Scientist: The target is a bacterial polymerase beta nucleotidyltransferase domain-containing protein: MTPMTALESTPAAAQRTAAFFEREKRPAVASVYLFGSRAEGREHRESDLDLGLLLDRSVLPTRRERFDTAVRLSAELQAENATNPVDLVVLNDAPPLFARRIVTEGRRVYCRDLEIDHAFVRDVQLRAADLQPFLERMQALKLEALAPR

The starting design is a 74-residue minibinder: MREEFEQELKEVFDAAVDALFDPEDKERYEEAKKFADELVEEGMDIIDKWVDEGKDPYDSLEYIKGLVKQVLLN

This is the structural model for those sequences.
């Protein structure tokens, strides 16, 4: 039983987001992920609605077009979300480690094109794997700088 | 061009070593510079791999530079 005056539950936020994207076909939108405190079950009254947006590059080939689309969608979603801000991240253009965290630890709440989605998930996982040893060695350098003599 | 990219990445790493290590501690400073030079090559190998896979070269360089700054200078 949800509290009588509580914030929108995570399942309800996921369902409302899916309904928003299902209501109007948007060829540019391949999939949408819910992440952040809502996806992790730590939501509170001030939690943002954090969404990761995966766009079809054949429809929106430039970074500018994808950014403009995200701004427009954020405003539309904000208009329907009376209580909390909407934070919309374009996964195509996000840092690879951040994008990987969203697609592996978040919840996919809408998917129109599984081939685009699966290709993206595979790509960010490969890029994250490329970065991991580099990150570890940089962290080792920083720790050496902090070490006592 | 690989040479230009490598120089840009080296400049970020050199700045990080200078910020983190005392040049008067010569042994540690020289070891850090050598380690940083190895990291420059590792970073360049990642950039080259991503470009071979179709990623934009300048986006790749700028991401790697930003990551180095975030880890070592932040």
């Amino acid at each position: 039983m949800t509290p009588m005056t509580a914030l929108e539950s995570t399942p309800a936020a996921a369902q409302r987001t899916a309904a928003f994207f299902e209501r109007e076909k948007r060829p540019a939108v391949a999939s949408v992920y819910l992440f952040g405190s809502r996806a992790e079950g730590r939501e509170h009254r001030e939690s943002d609605l954090d969404l990761g947006l995966l766009l079809d590059r054949s429809v929106l080939p430039t970074r500018r077009e994808r950014f403009d689309t995200a701004v427009r969608l954020s405003a539309e979603l904000q208009a329907e979300n009376a209580t909390n801000p909407v934070d919309l991240v374009v996964l195509n253009d996000a840092p690879p480690l951040f994008a990987r965290r969203i697609v592996t630890e978040g919840r996919r709440v809408y998917c129109r094109d599984l081939e685009i989605d699966h290709a993206f998930v595979r790509d960010v996982q490969l890029r994250a794997a490329d970065l991991q040893p580099f990150l570890e060695r940089m962290q080792a350098l920083k720790l050496e700088a902090l070490a006592p003599r | 061009m690989r040479e230009e990219f490598e120089q840009e990445l080296k400049e970020v790493f050199d700045a990080a070593v200078d910020a983190l290590f005392d040049p008067e501690d010569k042994e540690r400073y020289e070891e850090a510079k050598k380690f940083a030079d190895e990291l420059v090559e590792e970073g360049m190998d990642i950039i080259d791999k991503w470009v071979d896979e179709g990623k934009d070269p300048y986006d790749s360089l700028e991401y790697i530079k930003g990551l180095v700054k975030q880890v070592l200078l932040n």

Where do they meet?

Colleague: Mostly along a helical stretch of the target, where nonpolar Leu131, Phe134, Met138 and Leu141 lie among charged residues such as Arg127, Asp130 and Arg137. The binder's second and third helices supply most of the contacts. All structures and binding changes here are computed predictions, not measurements.

Scientist: The first step is K34A, at a lysine in the binder's second helix with no lasting hold on the target. Does this variant bind less well than the start?

Colleague: No, it is predicted to bind just as well. Alanine doesn't engage the target either, so there is probably little to lose. The start remains our working design, which changes only when a mutation improves on it.

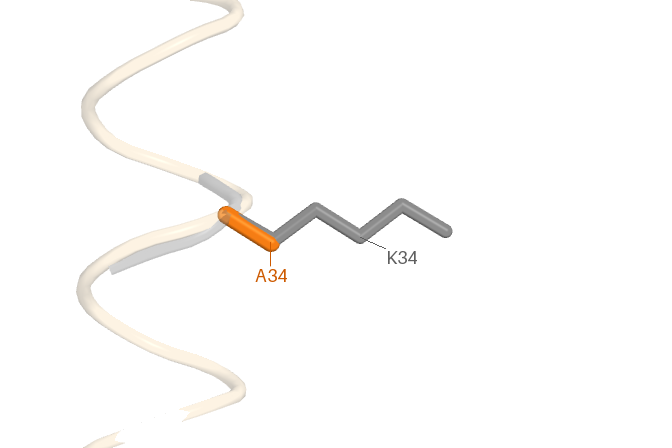
K34A, with the old side chain gray and the new one orange; target residues, blue in close-ups, are too distant to appear here. The close-ups each come from a single predicted structure, whose polar contacts are dashed; the text counts only contacts that most of the models share.

Scientist: Binder Asp25, in a loop, forms a salt bridge with target Arg149. How would you describe the impact of D25S on binding?

Colleague: Negligible, the predictions suggest. Serine loses that bridge, and the one between binder Arg28 and target Glu144 also goes. Perhaps water competes well for these charges, leaving the pairs worth little.

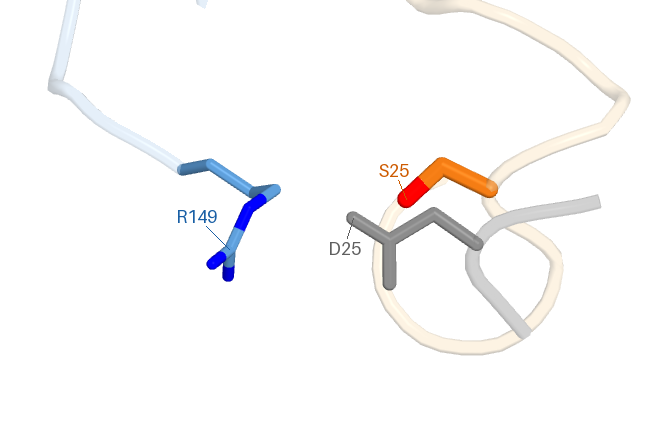
D25S, shown with target Arg149.

Scientist: Arg28, in the binder's second helix, forms a salt bridge with target Glu144, hydrogen-bonds to its backbone and lies against the like-charged target Arg149. Would R28A hold the target more firmly?

Colleague: No, about as firmly as before, by prediction. Alanine only grazes Arg149. Losing the attractions may be offset by losing the repulsion, or neither may matter much.

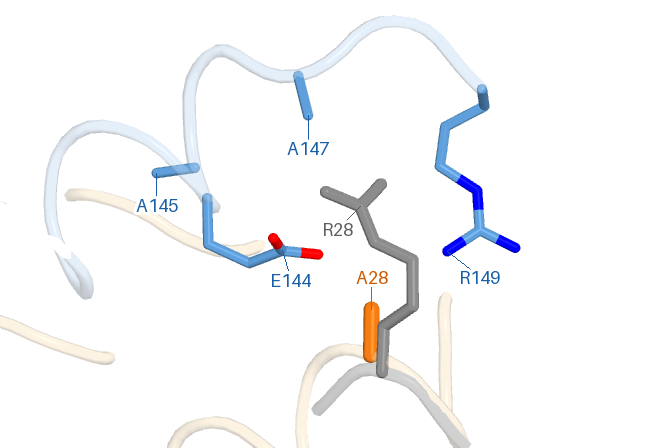
R28A, with target Glu144, Ala145, Ala147 and Arg149.

Scientist: Asp59, in the binder's third helix, pairs with target Arg63. Does D59E give the target a stronger partner?

Colleague: No, an equivalent one is predicted. Glutamate keeps the charge but is longer, and the salt bridge disappears, so that pairing seems dispensable.

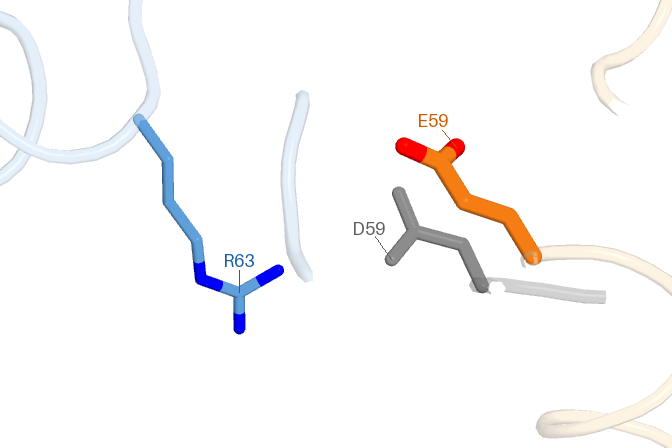
D59E, shown with target Arg63.

Scientist: R28E reverses the binder's charge beside target Glu144 and Arg149. Does it bind less well than the working design?

Colleague: No, just as well in the model. Glutamate rests against Arg149 and forms a salt bridge with it, but now sits near the negative Glu144. Attraction and repulsion trade places, apparently to no net effect.

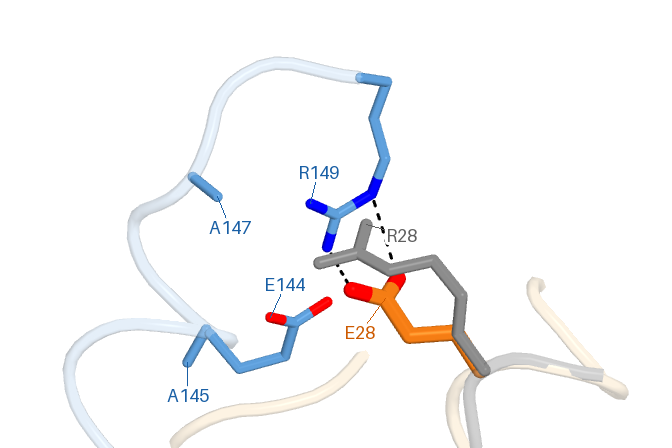
R28E, with target Glu144 and Arg149 among the residues drawn.

Scientist: Ile46, in the binder's second helix, nestles against target Leu131 and Phe134. What is the impact of I46R?

Colleague: Negative, according to the prediction. Arginine still touches Phe134 and hydrogen-bonds to the backbone of target Asp130, but loses Leu131. Binder Tyr63 also loses Leu131, and binder Lys49 no longer lies against Asp130. A charged group probably makes a poor cover for this nonpolar patch.

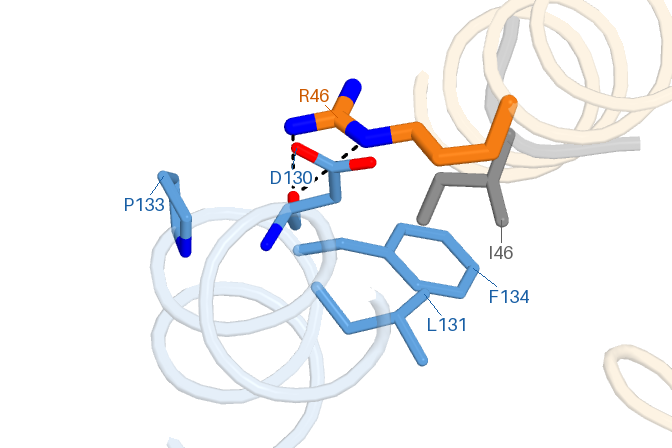
I46R, with target Asp130, Leu131, Pro133 and Phe134.

Scientist: D25Q replaces the binder's loop aspartate, the partner of target Arg149, with a neutral amide. Would the binder hold on more firmly?

Colleague: No, its expected grip is about the same. Glutamine, like serine, finds no lasting partner on the target, which again suggests that this salt bridge adds little.

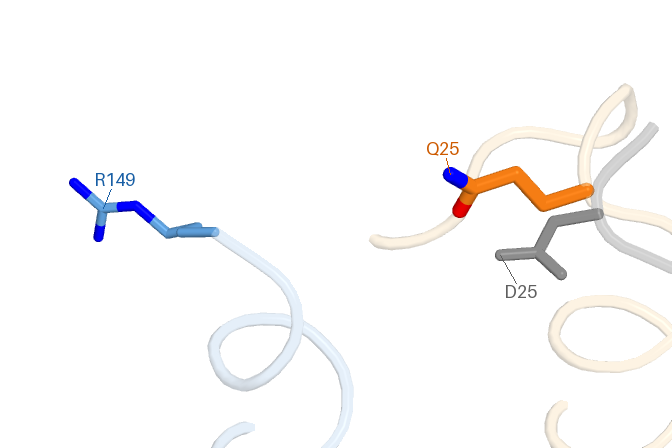
D25Q, shown with target Arg149.

Scientist: Binder Lys55, in a loop, forms a salt bridge with target Asp123 while lying against the positive target Arg127. Could you check whether K55H makes a stronger partner?

Colleague: Yes, it is predicted to be stronger, and K55H enters the working design. Histidine hydrogen-bonds to Asp123 and still rests on Arg127. Being mostly neutral, it plausibly keeps both contacts while easing the repulsion from the arginine.

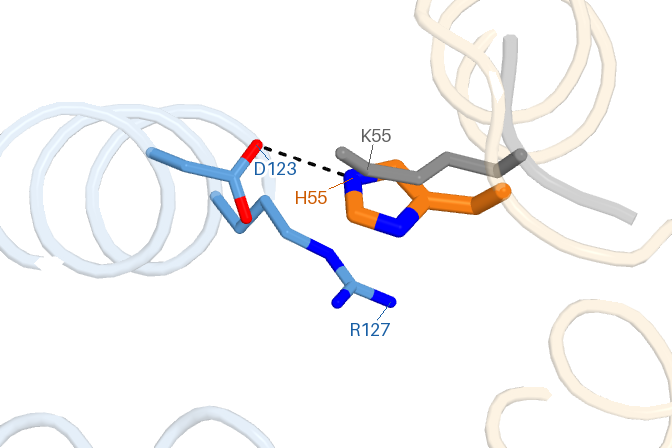
K55H, with target Asp123 and Arg127.

Scientist: Phe35, in the binder's second helix, leans on target Arg137 and Leu141. Does adding F35E weaken binding?

Colleague: No, computed binding holds level. Glutamate touches both residues and adds a salt bridge to Arg137, which may make up for the lost ring. The working design keeps phenylalanine.

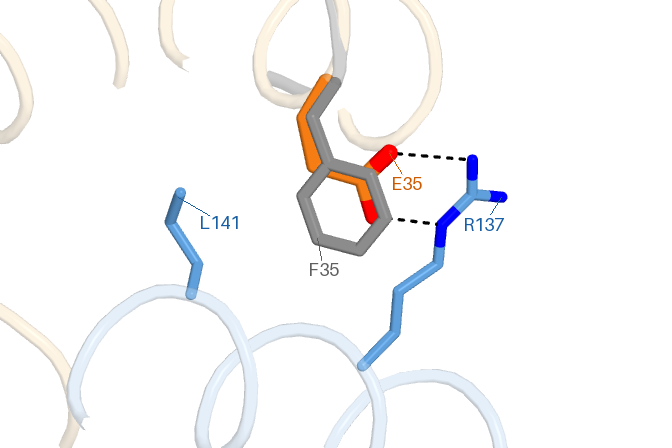
F35E, with target Arg137 and Leu141.

Scientist: R28L puts a nonpolar side chain where the binder's arginine bonds to target Glu144, near target Arg149. How would you describe its impact?

Colleague: Most likely negligible, going by the model. Leucine lies against both residues without any polar bonds, so those bonds appear to be optional.

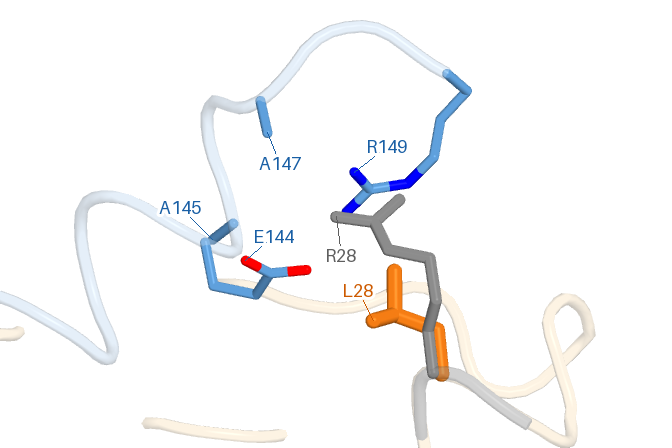
R28L, with target Glu144, Ala145, Ala147 and Arg149.

Scientist: I46D puts a short acid in place of the binder isoleucine that meets target Leu131 and Phe134. Would that give a firmer hold?

Colleague: No, a far weaker one is predicted. Aspartate loses both nonpolar contacts and brings its charge close to target Asp130. As with arginine, the patch probably suffers from losing its hydrophobic partner, and here repulsion may add to the cost. Ile46 stays.

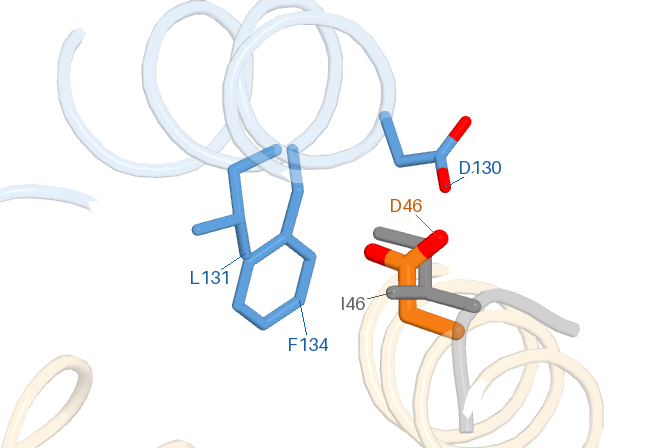
I46D, with target Asp130, Leu131 and Phe134.

Scientist: R28E comes up again, now alongside His55, replacing the binder arginine that bonds to target Glu144. Does the target get a stronger partner?

Colleague: No, an equivalent one, as modelled. Glutamate again pairs with target Arg149 while sitting near Glu144, likely an even trade. A backbone hydrogen bond appears between binder Asn74 and target Lys142, with no evident benefit.

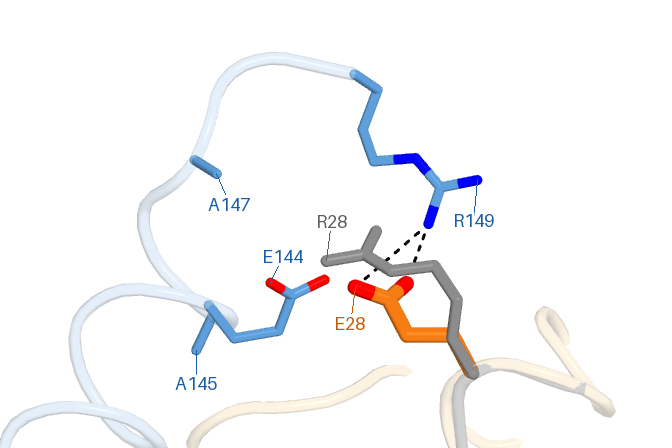
R28E, drawn with target residues including Glu144 and Arg149.

Scientist: Gly43, in the binder's second helix, only brushes target Phe134. Does G43L bind less well than the working design?

Colleague: Yes, far less well, by prediction. Leucine does contact Phe134, but binder Phe13 loses that ring, binder Leu39 loses target Met138, and binder Glu38 loses its salt bridge to target Arg137. Glycine probably leaves room for Phe134 to settle in, and filling that space disturbs the surrounding fit.

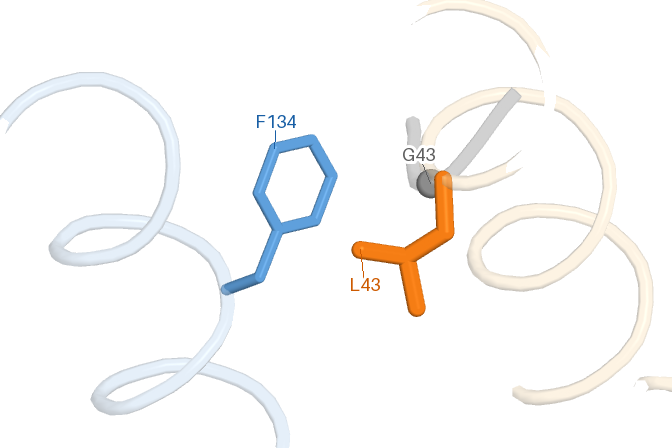
G43L, shown with target Phe134.

Scientist: Phe13 reaches from the binder's first helix to target Phe134 and Met138. What impact does F13L have?

Colleague: A negligible one is expected. The smaller leucine keeps neither contact, but other binder residues surround both target side chains, which may be enough.

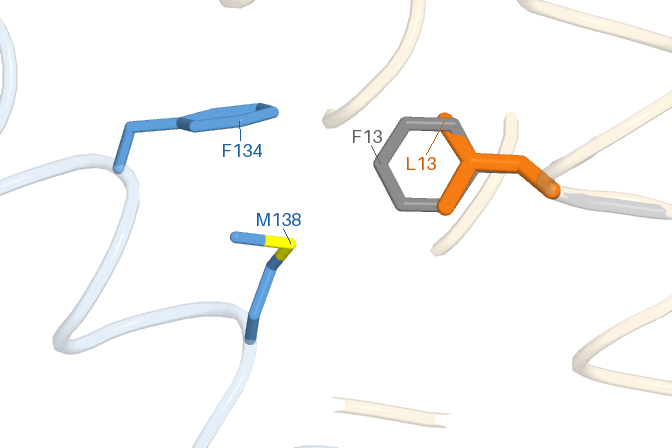
F13L, with target Phe134 and Met138.

Scientist: Ile64, in the binder's third helix, also touches target Phe134. With I64M, would the binder hold on more firmly?

Colleague: No, about as firmly, the model says. Methionine keeps Phe134 and reaches target Leu131, while binder Val71 and Leu72 lose side-chain packing with target Gln139 and Lys142, respectively. The gain and losses may cancel.

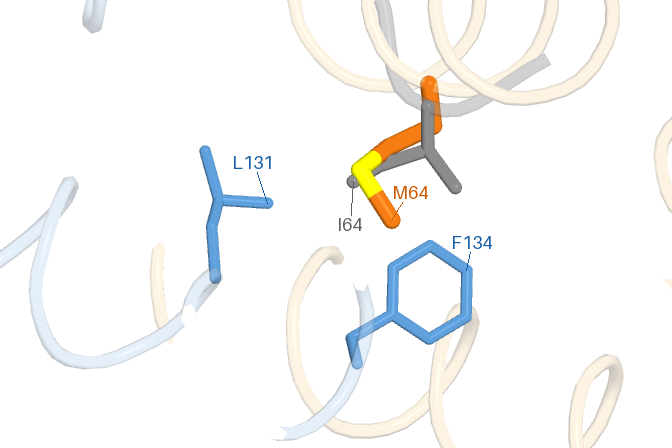
I64M, with target Leu131 and Phe134.

Scientist: R28V swaps the binder arginine by target Glu144 and Arg149 for a short, branched side chain. Is that a stronger partner?

Colleague: No, it computes as equivalent. Valine makes no persistent contact with the target, and binder Asp25 loses its bridge to Arg149. This end of the interface seems to ask little of position 28.

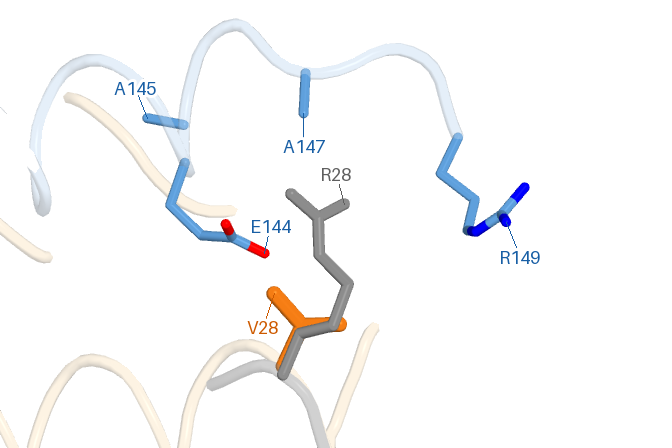
R28V, with target Glu144, Ala145, Ala147 and Arg149.

Scientist: F35L removes the binder ring lying against target Arg137 and Leu141. Does this variant bind less well?

Colleague: No, just as well, by prediction. Leucine keeps Leu141 and gives up Arg137. Together with the glutamate result, that suggests an aromatic ring is unnecessary here.

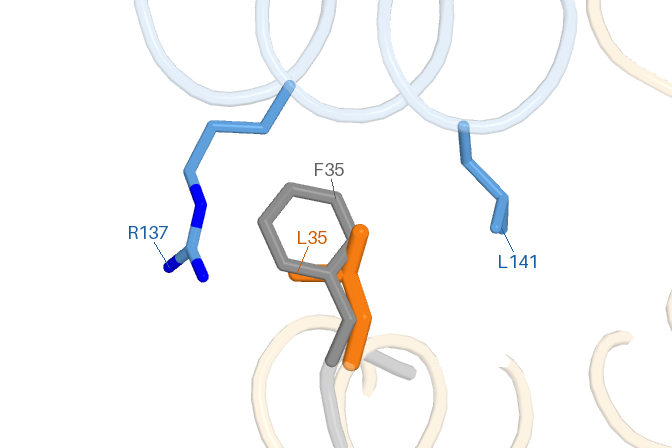
F35L, with target Arg137 and Leu141.

Scientist: Binder Phe21, in a loop, touches target Leu141, Glu144 and Ala145. How would you describe the impact of F21L?

Colleague: Negligible, as computed. Leucine retains only Ala145. Binder Arg28 trades its Glu144 salt bridge for hydrogen bonds to the backbone of target Ala145 and Ala147, and binder Phe35 reaches target Ala140. These adjustments may compensate.

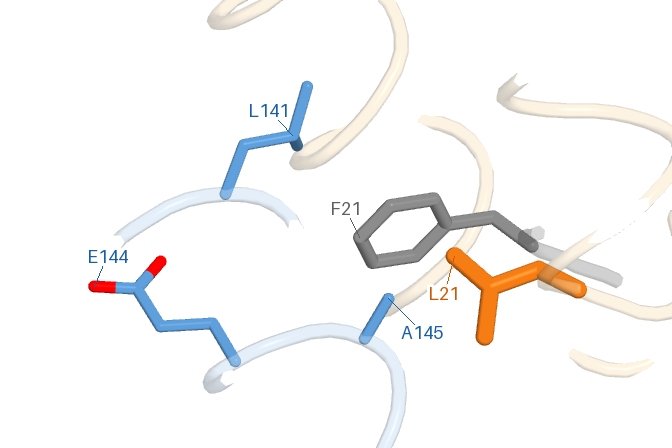
F21L, with target Leu141, Glu144 and Ala145.

Scientist: Tyr63, in the binder's third helix, rests against target Pro95, Pro96 and Leu131. Would Y63D hold the target more firmly?

Colleague: Yes, more firmly in the prediction, so it joins the working design. Aspartate keeps Pro96 and forms a salt bridge with target Arg127. Binder Leu67 shifts toward target Leu97 and Phe134 and away from Leu135, while binder Leu72 loses target Leu141. The new charge pair is a likely cause, though the repacking may contribute.

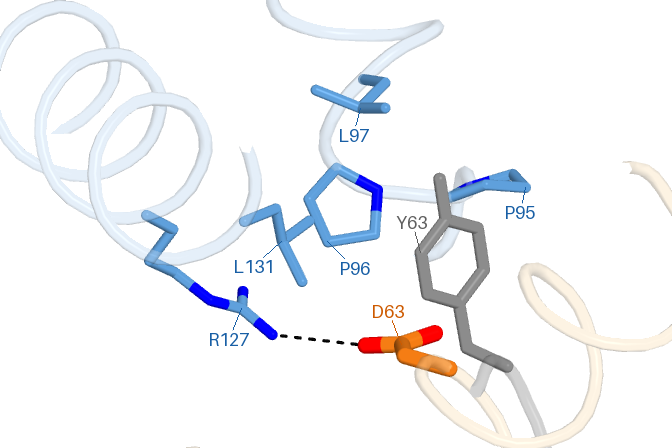
Y63D, with target Pro95, Pro96, Leu97, Arg127 and Leu131.

Scientist: Which design comes out best overall?

Colleague: K55H+Y63D, which is predicted to bind far better than the start, with a confidently modelled interface: MREEFEQELKEVFDAAVDALFDPEDKERYEEAKKFADELVEEGMDIIDKWVDEGHDPYDSLEDIKGLVKQVLLN

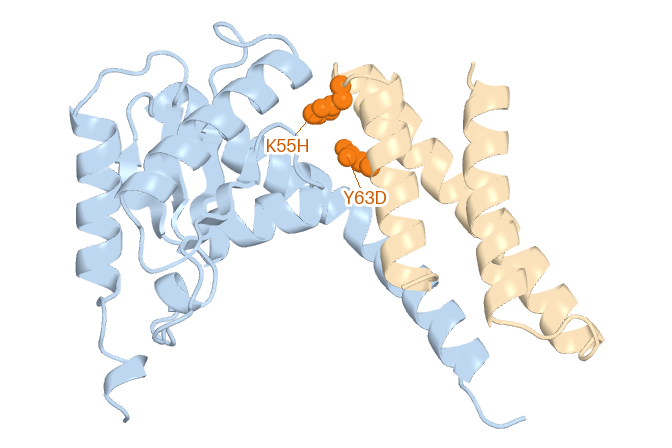
The final complex, with the target pale blue, the binder pale orange and the side chains of K55H+Y63D as orange spheres.

Scientist: So what does this target want from a binder?

Colleague: The predictions favor a close nonpolar fit around target Leu131, Phe134 and Met138. That means a hydrophobic side chain such as isoleucine at binder position 46, and the space glycine leaves at 43. Binder Leu39, Trp50, Leu67 and Val68 also line this surface, though no step tests them. Around target Arg127, the predictions favor a mostly neutral hydrogen-bonding residue at binder position 55 and a short acid at 63.

Binder positions 13, 21, 25, 28, 34, 35, 59 and 64 accept the single mutations tried with little predicted change, so a visible contact is not necessarily an important one. What the predictions disfavor is charge at 46, bulk at 43 and, probably, a positive side chain at 55 pressed against target Arg127.